Side-chain replacements in a minibinder against a BlaI/MecI/CopY family regulator

The site on this BlaI/MecI/CopY family transcriptional regulator from Oscillospiraceae poses a problem of mixed chemistry. Arginine and lysine lie beside exposed leucine and tyrosine, so a binder must accommodate positive charge and nonpolar surface within one patch. The binder here is a 65-residue minibinder that presents two helices to it.

Target sequence: MPEQYFTFSKKEQELMELFWDAGTPLARGEILERAANRKTSWKPNSVHILVNSLMEKGALEVAGYYLSSRKLGRTFQPTLTLQDYRLMQVKHAVILAVEAGVSAKEIKAAVDEGLK

Starting binder sequence: PETAEEVFENLEEMLGDLLDGYLMLADIRKDPKVSKEEKIEAVRVFRIMLKDFDEELDVFEKLLQ

Predicted structure:
Amino acid sequence: MPEQYFTFSKKEQELMELFWDAGTPLARGEILERAANRKTSWKPNSVHILVNSLMEKGALEVAGYYLSSRKLGRTFQPTLTLQDYRLMQVKHAVILAVEAGVSAKEIKAAVDEGLK
Amino acid sequence: PETAEEVFENLEEMLGDLLDGYLMLADIRKDPKVSKEEKIEAVRVFRIMLKDFDEELDVFEKLLQ
Repeated sequence: MPEQYFTFSKKEQELMELFWDAGTPLARGEILERAANRKTSWKPNSVHILVNSLMEKGALEVAGYYLSSRKLGRTFQPTLTLQDYRLMQVKHAVILAVEAGVSAKEIKAAVDEGLK
Repeated sequence: PETAEEVFENLEEMLGDLLDGYLMLADIRKDPKVSKEEKIEAVRVFRIMLKDFDEELDVFEKLLQ
């Protein structure tokens, strides 16, 4: 589980969700194909910018390479699972609540309520 | 027949493929786990991508006539 907290733009979040839904490394062409089947807020021609941004943040990494008869390139994958990301969000929300003066008791009660 | 705009959109997509292919070559050139034969094959395929781009550029040029 990564030790750092990620802050994603709307477009970056959409791309991460695309990867998490796929569950497998994706090449640039596969990203574009999946994006075309989804309603995203970003243009397909921005893929290299978004991928580079997420790699600089440490949320994506090169998973491998492909070499076909007519094309070559990289495949990418997330460095963290959706579960890891969601847990990270919970931890960050707790930190912010503490900074705002919410007591540990109140935070624990809120967590218990969320769990049903 | 394709329009000049459609051909130019193809060129933009192909340029993105070339950039990614170049970045793959940059990665593997120093990787001792990638064989010499694999590196040479990657260069050969990259040359095919360059040829495809050049051919599409010819199409674009003719449509500007």

In the starting model, the binder's first helix sets D17 against target R28 and K71, D20 against target R74, and M24 against target Y65, L72 and G73. Its second helix lies along target L67 and the adjoining R70, K71 and L72. Each round makes a replacement in the parent, the best design so far, and is judged against it. All structures and binding effects are computed, and only experiment could confirm them.

The first round, D17Y in the binder's first helix, is neither favored nor disfavored by the calculation. The aspartate forms salt bridges with target R28 and K71, whereas the tyrosine packs against those residues and against target G29 and L32. Binder E13 also loses its backbone hydrogen bond to R28. Broader packing may offset the lost polar contacts, and the parent is kept.

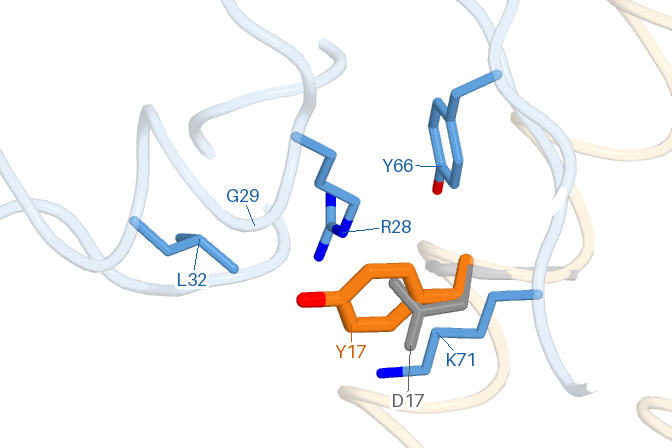
D17Y beside target R28, G29, L32, Y66 and K71, with the old side chain in gray, the new one in orange and target residues in blue. Only one of the repeated predictions is pictured each time, with dashes for its possible hydrogen bonds; the description keeps to bonds found in a majority of the models.

M49F, in the second helix, is strongly disfavored. Methionine rests on target K71 and L72, but phenylalanine only grazes target R70. Binder A42 gains contact with target L67, while binder D17 loses its salt bridge to K71. A rigid ring probably cannot follow the surface as the flexible methionine does.

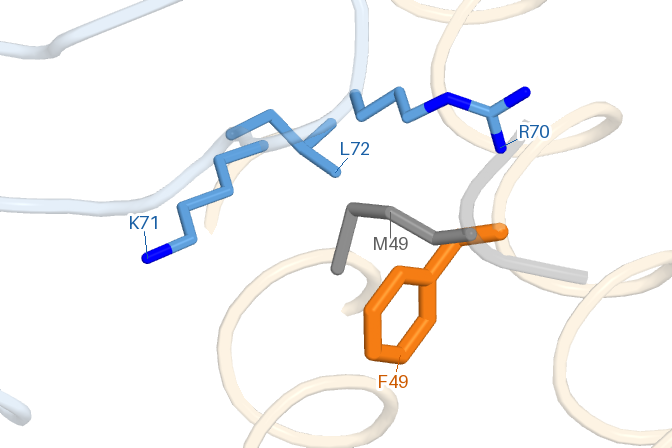
M49F with target R70, K71 and L72.

The calculation also strongly disfavors D20L. In the parent, this first-helix aspartate packs against target R74, pairs with its charge and hydrogen-bonds to its backbone. Leucine is similar in size but can make neither polar interaction. The variant yields no reliable bound arrangement, which suggests that the carboxylate helps to position the binder.

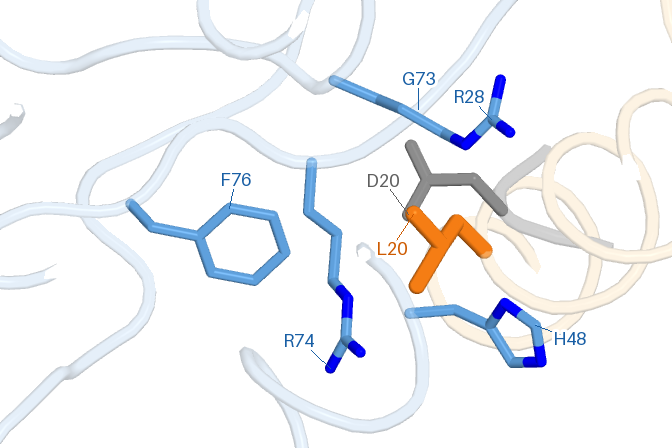
D20L with target R28, H48, G73, R74 and F76.

D20Y, at the same position, is disfavored. The tyrosine leaves target R74 and packs against target R28, H48 and F76, while binder D27 takes up a salt bridge with R74. These contacts apparently compensate only in part for an aspartate that engages both the side chain and backbone of the arginine.

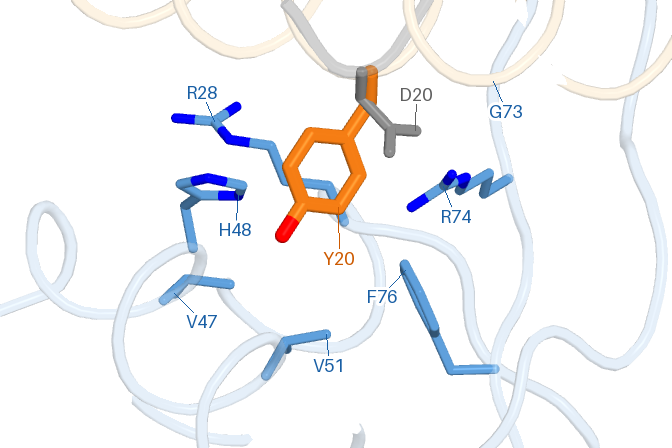
D20Y with target R28, V47, H48, V51, G73, R74 and F76.

The next round, G21N in the first helix, is disfavored by the calculation. Glycine makes only glancing contact with target L72 and G73. Asparagine packs on L72, but binder L25 and F46 both lose that leucine, and binder D17 loses its salt bridge to target K71. Despite a new hydrogen bond from binder E12 to target N45, the added side chain seems to displace better contacts than it makes.

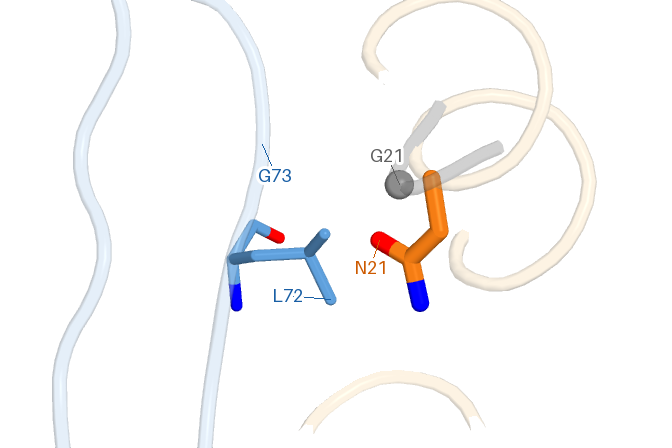
G21N with target L72 and G73.

M49H is likewise disfavored. Histidine hydrogen-bonds to the backbone of target R70 but gives up the methionine's packing on target K71 and L72. Binder A42 gains target L67, while binder E13, D17 and D20 each lose an interaction. As with phenylalanine, a ring appears to be a poor substitute for a pliable nonpolar chain here.

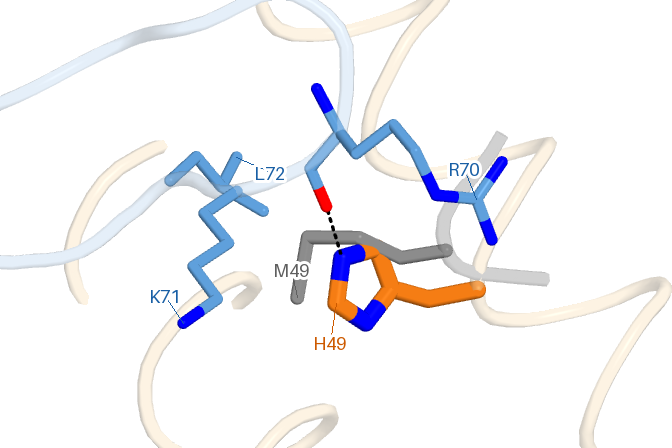
M49H with target R70, K71 and L72.

The calculation disfavors A42V in the second helix. Valine, like alanine, only brushes target L67 and L72, and binder L25 loses its packing on L72. The branched side chain may disturb its neighbors without burying useful surface.

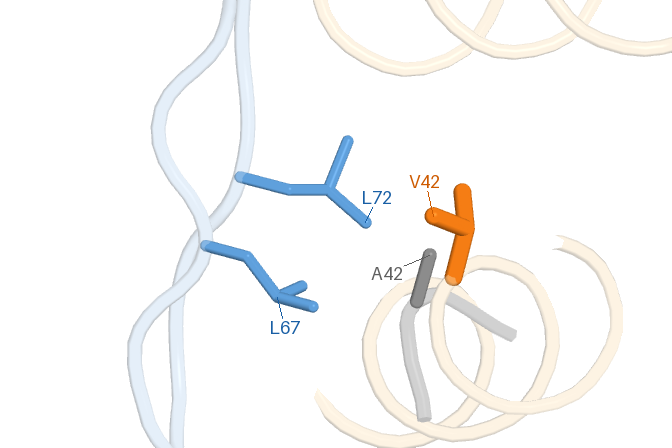
A42V with target L67 and L72.

I48W, further along that helix, is also disfavored. Isoleucine packs against target R70, whose long side chain offers nonpolar surface as well as charge. Tryptophan merely skims R70 and target S69, so its greater bulk seems to fit this loop less closely.

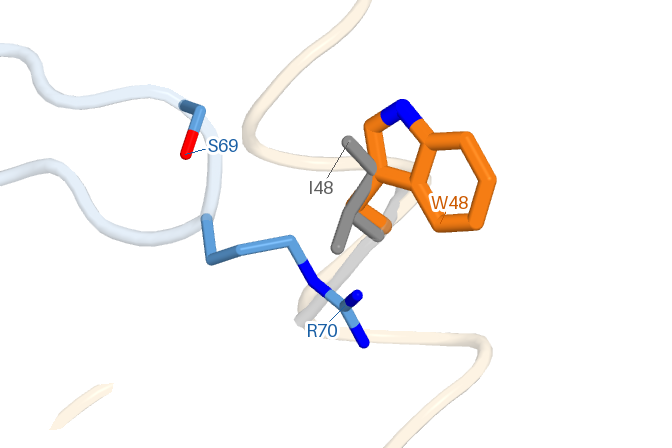
I48W with target S69 and R70.

With M24F in the first helix, the design is disfavored. Phenylalanine keeps the methionine's partners, target Y65, L72 and G73. Binder D20 gains contact with G73, and binder E41 loses contact with target L67. These small shifts do not clearly explain the result.

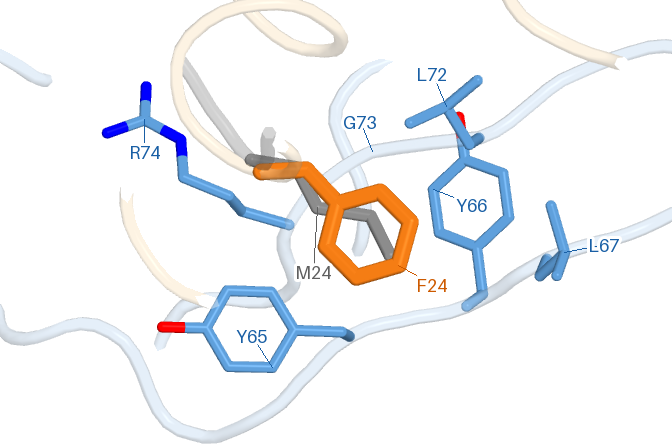
M24F with target Y65, Y66, L67, L72, G73 and R74.

G16M, also in the first helix, leaves the calculated standing essentially unchanged. Glycine scarcely reaches target R28, whereas methionine packs on R28 and target H48. Binder E12 gains a hydrogen bond to target N45, and binder E13 a salt bridge to R28. There is evidently room for a side chain, but the extra contacts bring no predicted advantage and the replacement is not carried forward.

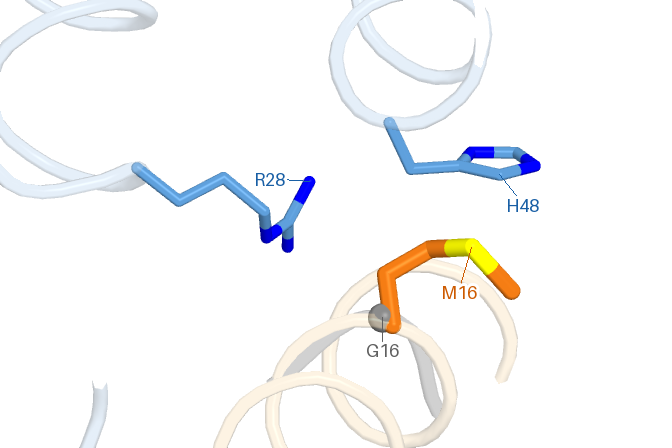
G16M with target R28 and H48.

F46P is heavily disfavored by the calculation. Proline still touches target L72, as phenylalanine does, but binder M49 loses its packing on target K71. Proline lacks the amide hydrogen needed for helical hydrogen bonding, so a distorted second helix is a plausible cause.

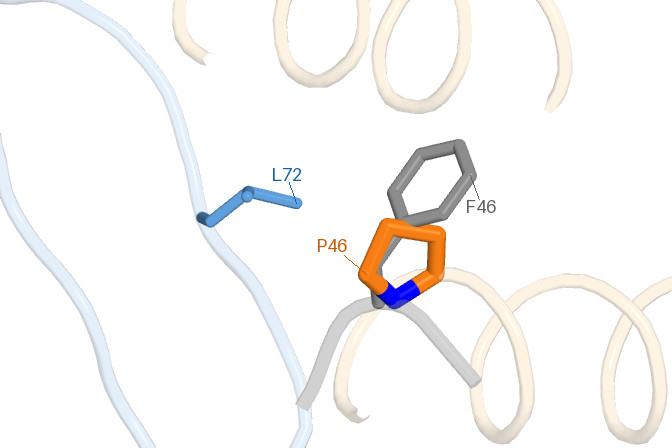
F46P with target L72.

The calculation disfavors E13W in the first helix. Tryptophan retains the backbone hydrogen bond to target R28 and adds packing on target L32 and P44, while binder E12 packs on and hydrogen-bonds to target N45. The contacts alone do not account for this outcome, though a large nonpolar ring may be ill suited to a position beside the arginine.

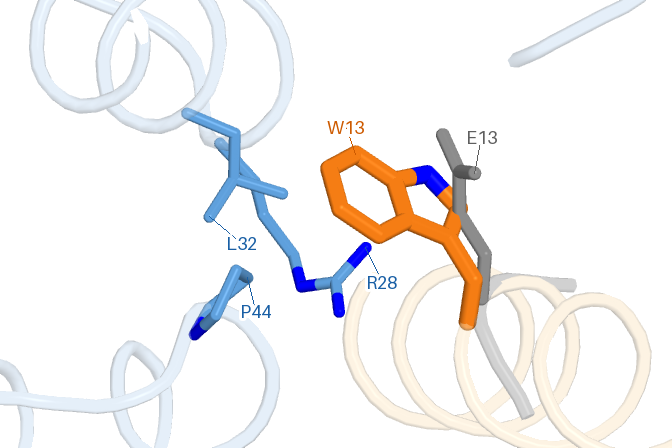
E13W with target R28, L32 and P44.

E38Y, in the second helix, is favored by the calculation. The glutamate has no persistent contact with the target, whereas tyrosine packs on target L67, and binder A42 now does so too. Covering more of this exposed leucine with nonpolar surface is the likely benefit. The variant becomes the parent.

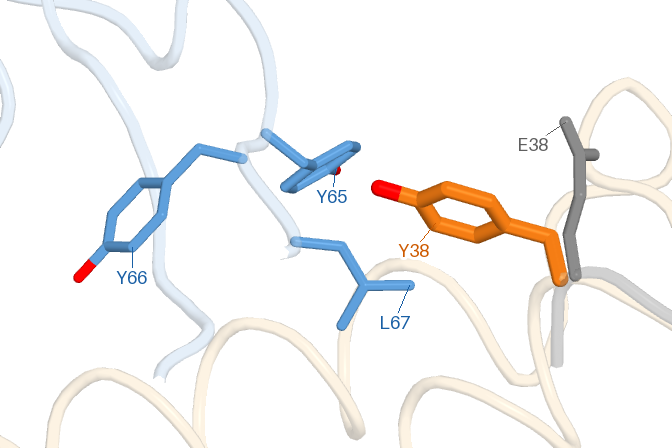
E38Y with target Y65, Y66 and L67.

On this new parent, G21Y is strongly disfavored. Where glycine lies lightly against target L72 and G73, tyrosine leaves the binder without a dependable modelled placement. Together with the asparagine result, this suggests that the first helix passes too close to the target here to admit much of a side chain.

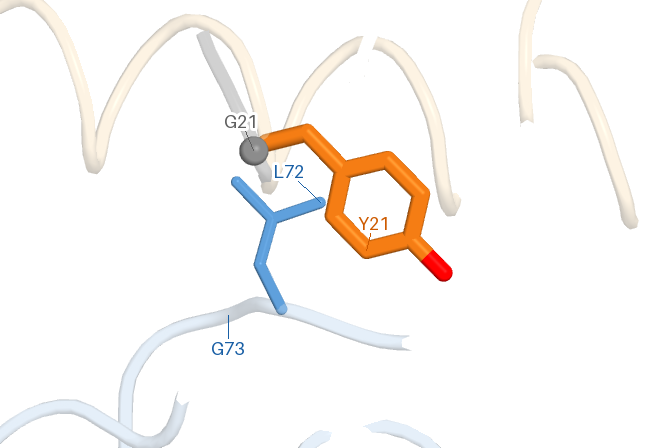
G21Y with target L72 and G73.

The calculation favors E13N. In the current parent, the glutamate makes only marginal contact with target R28 and L32. Asparagine engages R28 through both a backbone hydrogen bond and a further hydrogen bond. Given the tryptophan result, a short polar group appears to suit this position better than added bulk. The new parent carries both E38Y and E13N.

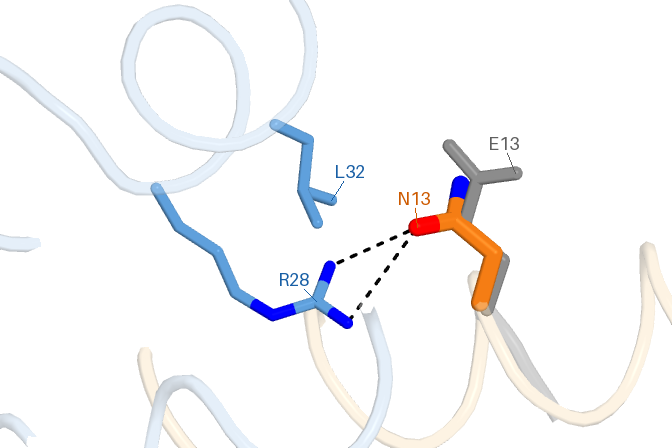
E13N with target R28 and L32.

F8M, early in the first helix, makes no appreciable difference to the calculation. Neither side chain is in sustained contact with the target, which probably explains the indifference. Binder E12 gains packing on target N45, binder V45 loses it on target S69, and the parent is retained.

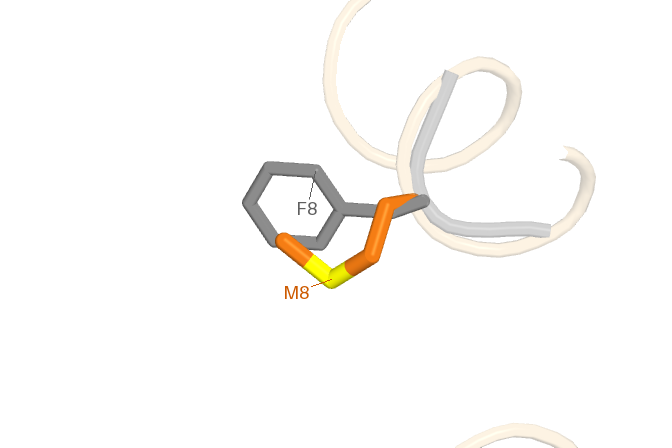
F8M, with no target residue near enough to be drawn.

The best design overall thus carries E13N and E38Y. It is favored over the starting binder, and its interface is predicted with confidence.

Final binder sequence: PETAEEVFENLENMLGDLLDGYLMLADIRKDPKVSKEYKIEAVRVFRIMLKDFDEELDVFEKLLQ

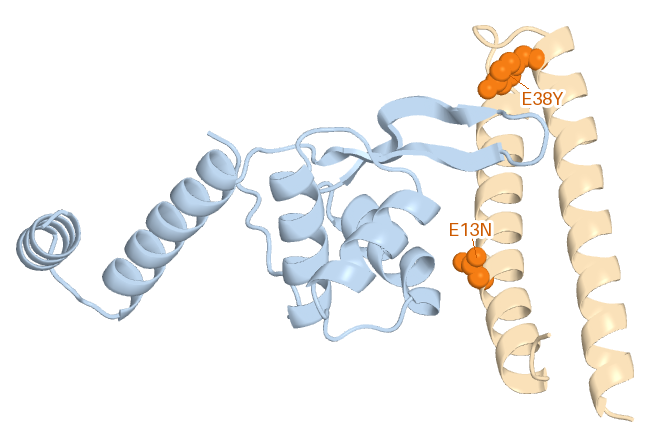
The whole final complex, with the target in pale blue, the binder in pale orange and the side chains that differ from the start as orange spheres.

Against this target, the predictions favor well-placed polar groups at the basic residues. The binder should keep aspartate at position 20 for target R74 and place a short hydrogen-bonding side chain, asparagine, at 13 for target R28. Position 17 accepts either aspartate or tyrosine against target R28 and K71. The modelled hydrogen bond from binder D27 to target Y65 and salt bridge from binder D52 to target R70 persist, although neither position was varied.

For the nonpolar surface, the predictions favor methionine at binder positions 24 and 49, flanking target L72, with phenylalanine at 46, isoleucine at 48 against target R70, and tyrosine at 38 over target L67. Position 21 is best left as glycine and 42 as alanine. The changes to avoid are loss of the carboxylate at 20, proline at 46, and rings at 13, 21, 24, 48 or 49. Added bulk is favored only at 38, where it reaches exposed hydrophobic surface without displacing an existing contact.